A leucine on a helix rich in acidic residues marked the site on the target, a bacterial plasmid stabilization system protein. All structures and outcomes described here were predicted by computation, and none was measured.

Target sequence: MRIVWTRSALRDAYAQADYIARSNPLAAARLLEDLLDAADGLVLFPDRGRPGRNGTRELTLVPPFVMVYAVDRAAGEVRVLRVWHGAQQH

Starting nanobody: QVQLVESGGGLVQAGGSLRLSCAASGYTISSTETGWFRQAPGKEREGVAAMLKPKNELLYADSVKGRFTISRDKGKNTVYLQMDSLKPEDTATYYCAAVARLGRGFSFLHWGQGTQVTVSS

Modelled complex:
Amino acid sequence: MRIVWTRSALRDAYAQADYIARSNPLAAARLLEDLLDAADGLVLFPDRGRPGRNGTRELTLVPPFVMVYAVDRAAGEVRVLRVWHGAQQH
Amino acid sequence: QVQLVESGGGLVQAGGSLRLSCAASGYTISSTETGWFRQAPGKEREGVAAMLKPKNELLYADSVKGRFTISRDKGKNTVYLQMDSLKPEDTATYYCAAVARLGRGFSFLHWGQGTQVTVSS
């Protein structure tokens, strides 16, 4: 089992961190690390997140953000698809 | 090169205790998620215990909860599994696994070679 971040998910994470970095660069770096760590734990426990739309799952370990992911057991992958701020409608 | 080496396995009577060690080289164990897995003959490998981030959450399989404790020693770059009140059904090969990041957006599991635990009744 491995973690793969899509290009969209990486852009989401860096965009959230860039916004925070304008006033607090250390908090931005911690956010990125926390998001990466939260995703990494999914190779150990892929069902840790709650069910989401269209067969996806959602991980909420790094408030206020929601990490949307899919588990592809045939490919042996957990794919991180998007990272949303919890107040955003997507 | 990243390596994980398990030790501390052996033969023990039911009700006994063992402590497994997983020594890491090639990266810092405290900077990643780490877990213990086990596999009995003819069965699929199953998760036993994990030390997860970002909140240093400890997770255990229901079958070992209250009996097994995962811990680490940052100074020795080592993760431990303390196994108390051992039962014959705990008999398995025990594997240490750690998450390795290759770069931004890719992570996979590194596995140790395993150590045998045999619990006799």

Target Leu44 was surrounded by binder Glu33 (CDR1), Phe37 (framework), Ala50 and Leu52 (CDR2), and Leu109 (CDR3). Binder Arg101 formed salt bridges with target Glu33, Asp37 and Asp40, while the CDR3 backbone paired with a target strand. Each variant was made from and compared with the template, the best design so far.

Following Phe106Trp and Leu109Phe in CDR3, the nanobody was predicted to bind more weakly. Binder Phe106 had rested on target Val4, and Leu109 on target Val43 and Leu44. The larger rings may have fitted poorly, but the variant could not be placed reliably.

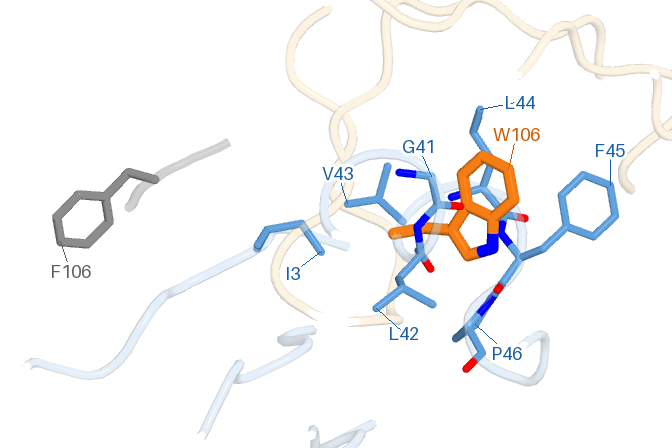
Phe106Trp is overlaid on the template pose with target Ile3, Val43 and Leu44 (old side chain gray, new orange, target residues blue). Here and below, any dashes link polar atoms that lie close in one sampled model; the discussion ignores those that don't recur across predictions.

Ser107Ile with Leu109Asp in CDR3 yielded a binder expected to grip less firmly. Binder Ser107 had hydrogen-bonded to target Asp40 and the Ile3 backbone. No dependable pose emerged, although a carboxylate at binder position 109 would plausibly suit nonpolar target Val43 and Leu44 poorly.

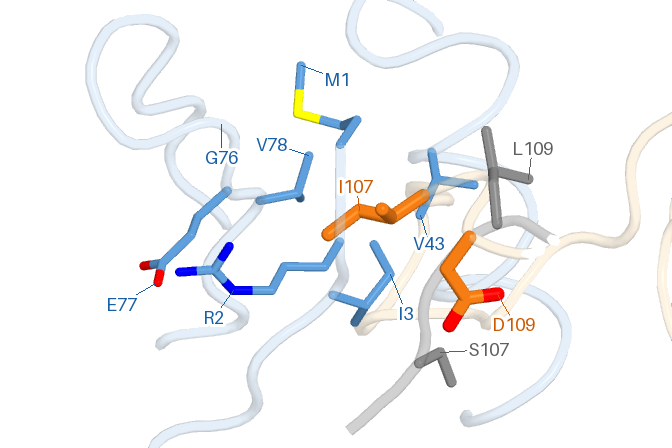
Ser107Ile and Leu109Asp are overlaid on the template pose with target Arg2, Ile3 and Val43.

Glu33Asp in CDR1 with Ser107Phe in CDR3 was predicted to reduce affinity. Binder Glu33 had lain against target Asp40, Gly41 and Leu44, and phenylalanine lacked the hydroxyl that serine had offered Asp40. The binding geometry was uncertain, and neither swap could be blamed alone.

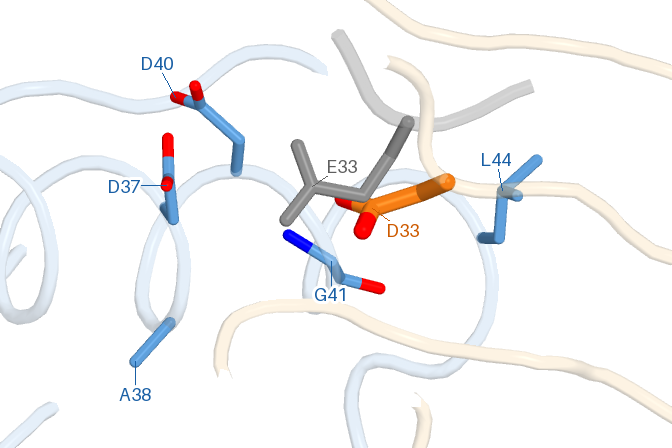
Binder Glu33Asp is shown with target Asp37, Asp40, Gly41 and Leu44.

After Leu52Phe in CDR2, modelled binding was about as strong as before. The ring kept leucine's contacts with target Leu44 and Arg48 and also reached Gly41 and Phe45. The broader packing brought no clear benefit, and the swap was not retained.

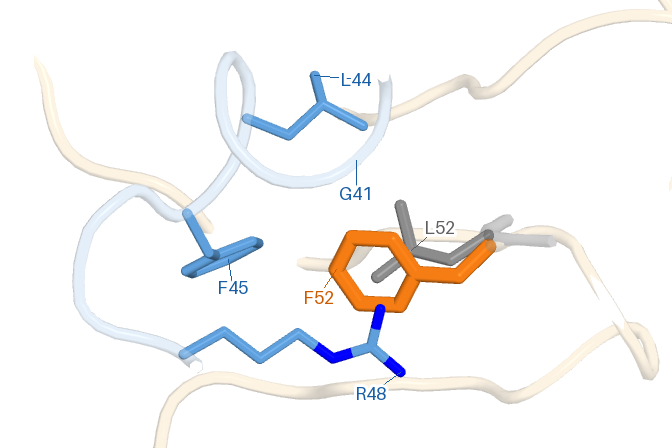
Leu52Phe is shown with target Gly41, Leu44, Phe45 and Arg48.

Ser107Gln in CDR3 gave a binder predicted to hold about as firmly as the template. Glutamine still hydrogen-bonded to target Asp40 and the Ile3 backbone. Binder Gly105 and Phe106 lost their contacts with target Trp5 and Val4, perhaps offset by new packing such as that of binder Val99 on target Val43.

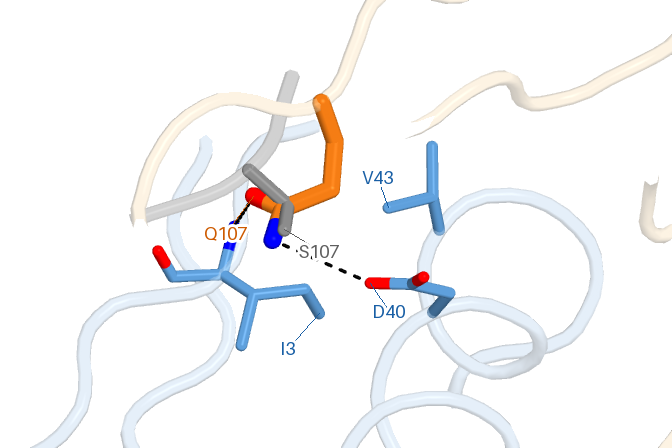
Ser107Gln is shown with target Ile3, Asp40 and Val43.

Lys53Leu in CDR2 was predicted to roughly preserve affinity. Leucine stayed against target Asp37 but gave up the salt bridge, suggesting that this charge pair contributed little on balance.

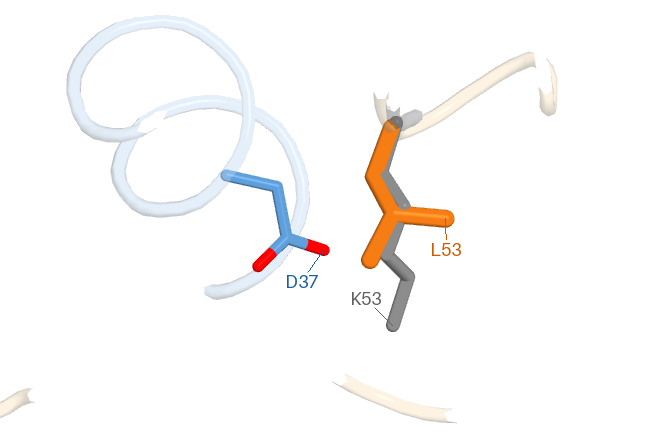
Lys53Leu is shown with target Asp37.

Following Glu33Asp in CDR1 and Arg104Pro in CDR3, computed binding was essentially unchanged. Binder Asp33 traded glutamate's packing and nearby like charges for a hydrogen bond to the target Gly41 backbone. Proline lost arginine's hydrogen bond to target Tyr14 and only grazed Leu10, Tyr14 and Leu36. Gains and losses may have cancelled.

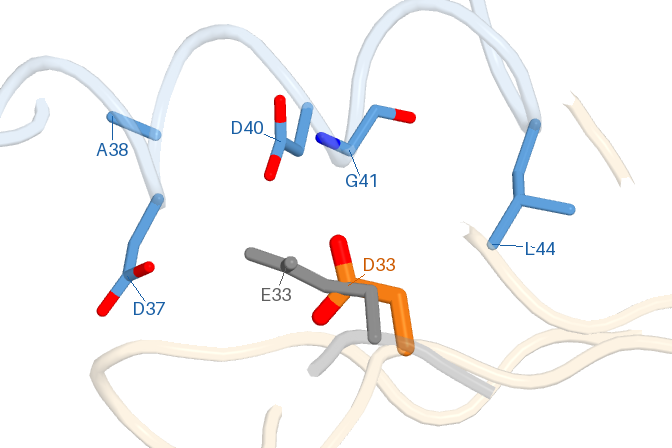
Binder Glu33Asp is shown with target Asp37, Asp40, Gly41 and Leu44.

Leu59Trp in CDR2 with Gly105Val in CDR3 yielded a looser predicted grip. Binder Leu59 had contacted target Phe45, and Gly105 had shared a backbone hydrogen bond with target Trp5. Added bulk might have disturbed either site, but no reliable pose was available to tell. The starting nanobody remained the template.

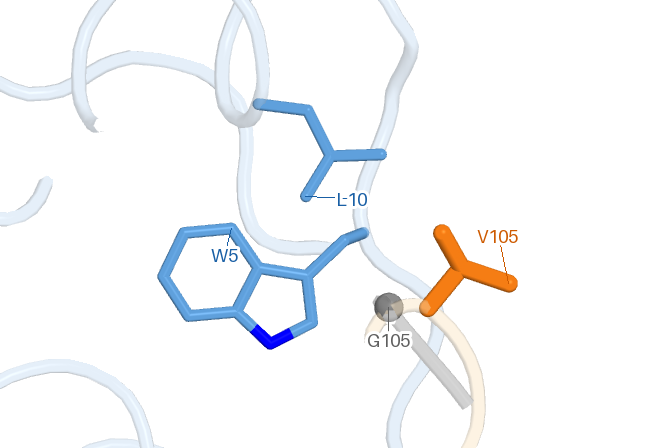
Gly105Val is shown with target Trp5 and Leu10.

Arg104Pro with Ser107Ala in CDR3 was predicted to enhance affinity, and this variant became the template. Hydrogen bonds to target Tyr14 and Asp40 disappeared, but alanine kept the backbone bond to Ile3. Binder Val99 and Phe108 gained contacts with target Val43 and Arg2, respectively. A stiffer loop with a small residue at position 107 may have settled better, though neither swap was tested alone.

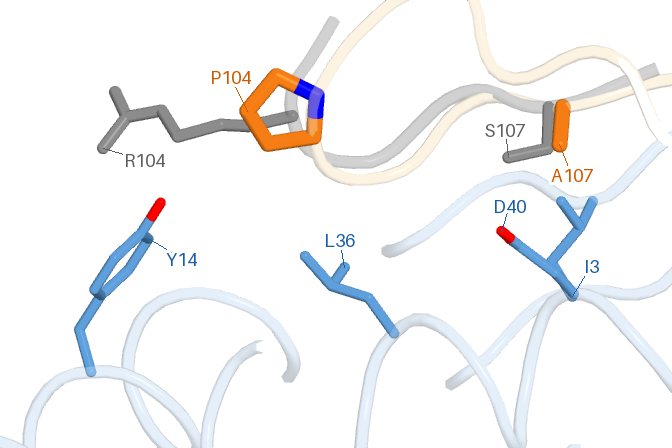
Arg104Pro and Ser107Ala are shown with target Ile3, Tyr14, Leu36 and Asp40.

After Ala100Leu, Phe106Ser, Ala107Ser and Leu109Asp in CDR3, predicted binding was far weaker. Binder Ala100 had made no lasting contact, whereas Phe106 had covered target Arg2 and Val4, and Ala107 had paired with target Ile3. Charge in place of the leucine facing target Val43 and Leu44 was again a plausible liability, but the pose was unresolved.

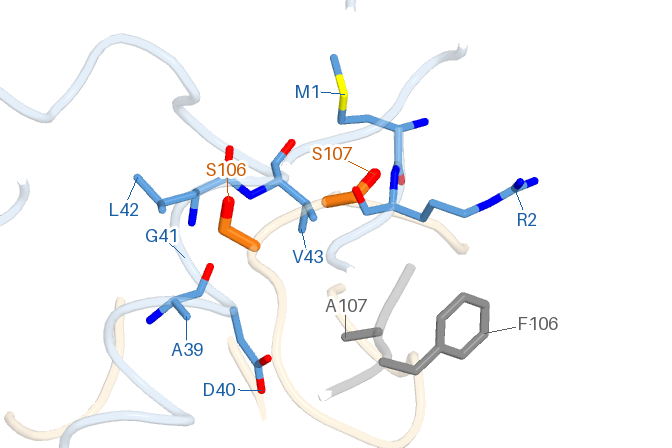
Phe106Ser and Ala107Ser are overlaid on the template pose with target Arg2, Asp40 and Val43.

Thr34Trp, Lys53Ile, Ala107Trp and Leu109Met, spanning all three CDRs, produced a binder expected to grip far less firmly. Binder Thr34 had only brushed target Leu44, and Ala107 had sat beside the target strand, so tryptophan may have crowded either position. The swaps also removed the lysine paired with target Asp37 and the leucine against Val43. The new contacts could not be assigned with confidence.

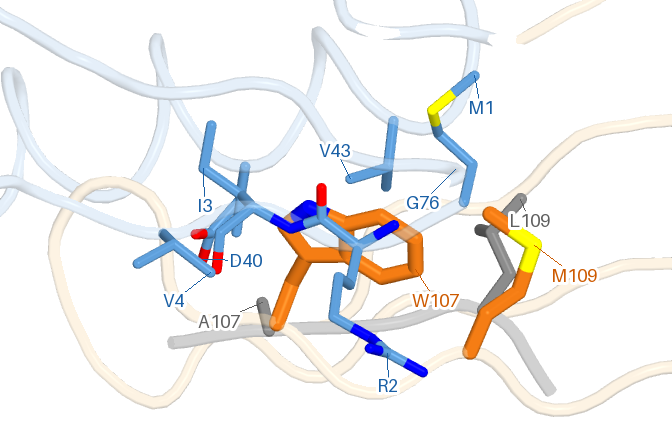
Ala107Trp and Leu109Met are overlaid on the template pose with target Ile3, Asp40 and Val43.

Glu33Asn in CDR1, Leu52Thr and Lys53Leu in CDR2, and Phe108Glu in CDR3 were together predicted to enhance affinity greatly, and all entered the template. Binder Asn33 removed a negative charge beside target Asp40 and hydrogen-bonded to the Asp37 backbone. Binder Thr52 exchanged packing for a hydrogen bond to target Arg48, Leu53 stayed on target Asp37, and Pro54 newly reached target Leu61. Binder Glu108 only skimmed target Met1 and Arg2. Less repulsion and better polar pairing offered a likely explanation, without singling out one swap.

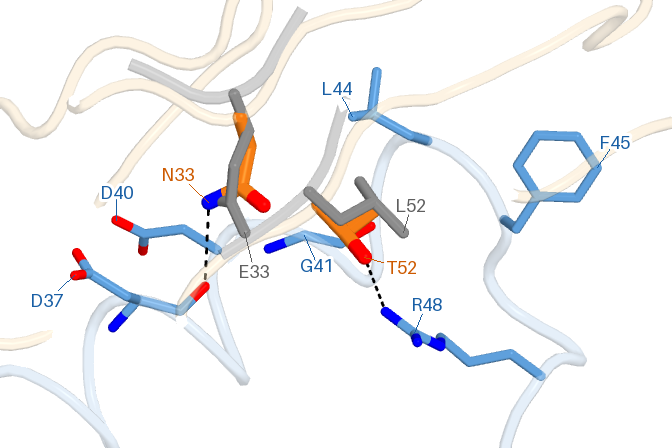
Binder Glu33Asn and Leu52Thr are shown with target Asp37, Asp40, Leu44 and Arg48.

Following Gly103Thr in CDR3, the nanobody was predicted to bind more strongly, and the swap was carried forward. Neither residue touched the target consistently, so contacts did not explain the gain. Threonine may have restricted the loop's flexibility.

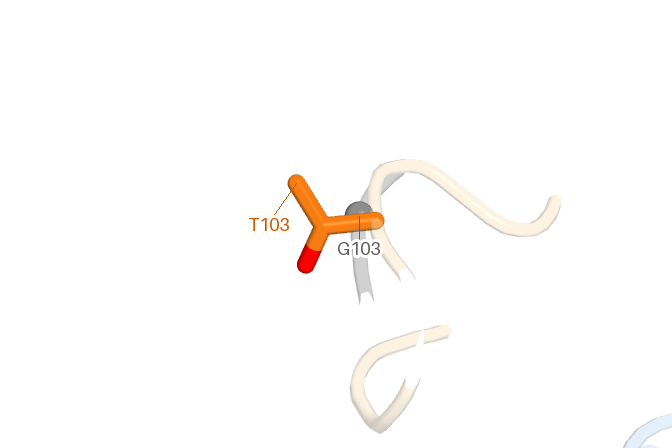
Gly103Thr is shown with no target residue near enough to draw.

Phe106Arg in CDR3 yielded about the same modelled grip and was not adopted. Packing against target Arg2 and Val4 gave way to a marginal contact with Ile3, suggesting that the aromatic ring was dispensable.

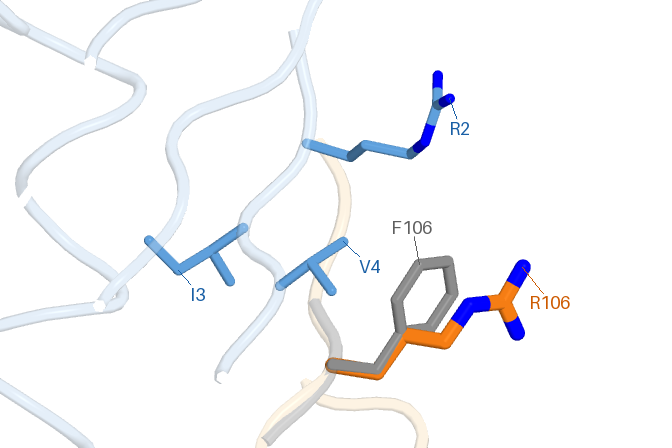
Phe106Arg is shown with target Arg2, Ile3 and Val4.

Thr52Ile and Leu53Phe in CDR2, with Ala97Leu and Phe106Ile in CDR3, were predicted to reduce affinity sharply. Binder Ile52 lacked the hydroxyl that had faced target Arg48. Larger side chains replaced binder Leu53 against target Asp37 and binder Ala97 near target Leu44, while the ring on target Arg2 and Val4 was removed. Without a trustworthy pose, the cause remained open.

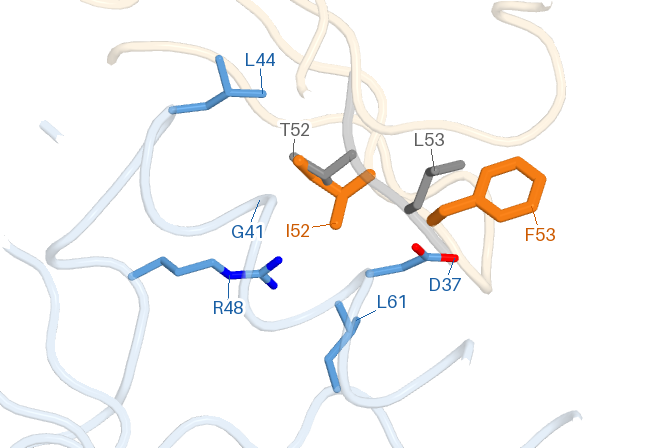
Thr52Ile and Leu53Phe are shown with target Asp37, Leu44, Arg48 and Leu61.

After Leu59Phe in CDR2 and Val99Asp, Pro104Arg and Phe106Pro in CDR3, computed binding was far weaker. The pose shifted, with binder Phe59 still on target Phe45 and Arg48, and binder Arg104 forming salt bridges to target Glu33, Asp37 and Asp40. However, binder Asp99 lost valine's packing on target Asp40, Val43 and Leu44, binder Pro106 made no stable contact, and binder Asn33 lost its hydrogen bond. An acid near target Asp40 and a proline in the strand-pairing segment may have outweighed the new charge pairs.

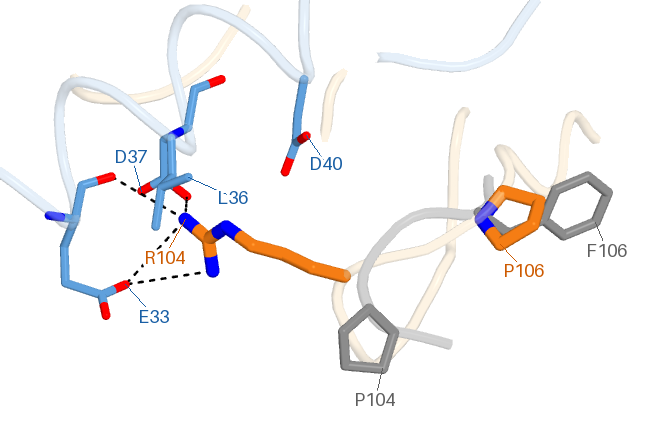
Pro104Arg and Phe106Pro are shown with target Glu33, Leu36, Asp37 and Asp40, with the template overlaid on the new pose.

The best design carried Glu33Asn, Leu52Thr, Lys53Leu, Gly103Thr, Arg104Pro, Ser107Ala and Phe108Glu. It was predicted to bind far more strongly than the starting nanobody, through a confidently modelled interface.

Final nanobody: QVQLVESGGGLVQAGGSLRLSCAASGYTISSTNTGWFRQAPGKEREGVAAMTLPKNELLYADSVKGRFTISRDKGKNTVYLQMDSLKPEDTATYYCAAVARLTPGFAELHWGQGTQVTVSS

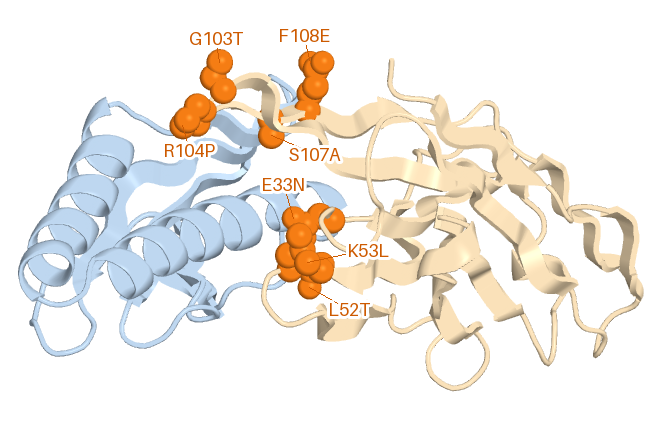
The final complex is shown with the target pale blue, the binder pale orange and the side chains changed from the start as orange spheres.

Overall, the predictions favored nonpolar cover for target Val43, Leu44 and Phe45, supplied by binder Phe37, Ala50, Leu59, Val99 and Leu109. At target Asp37 and Asp40, they favored positive Arg101 alongside neutral, polar Asn33 on the binder, while position 53 needed no charge. Target Arg48 was met by a hydroxyl from binder Thr52 and a carboxylate from Glu57. Small binder residues Gly105 and Ala107 paired through their backbones with target Trp5 and Ile3, in a loop possibly steadied by Thr103 and Pro104.

The predictions disfavored variants with aspartate at binder position 99, any tested replacement of Leu109, valine at 105, or bulky hydrophobic residues at 107, where polar glutamine was tolerated. Each of these disfavored swaps came with others, so their individual costs remained uncertain. Extra packing or extra salt bridges did not ensure stronger predicted binding.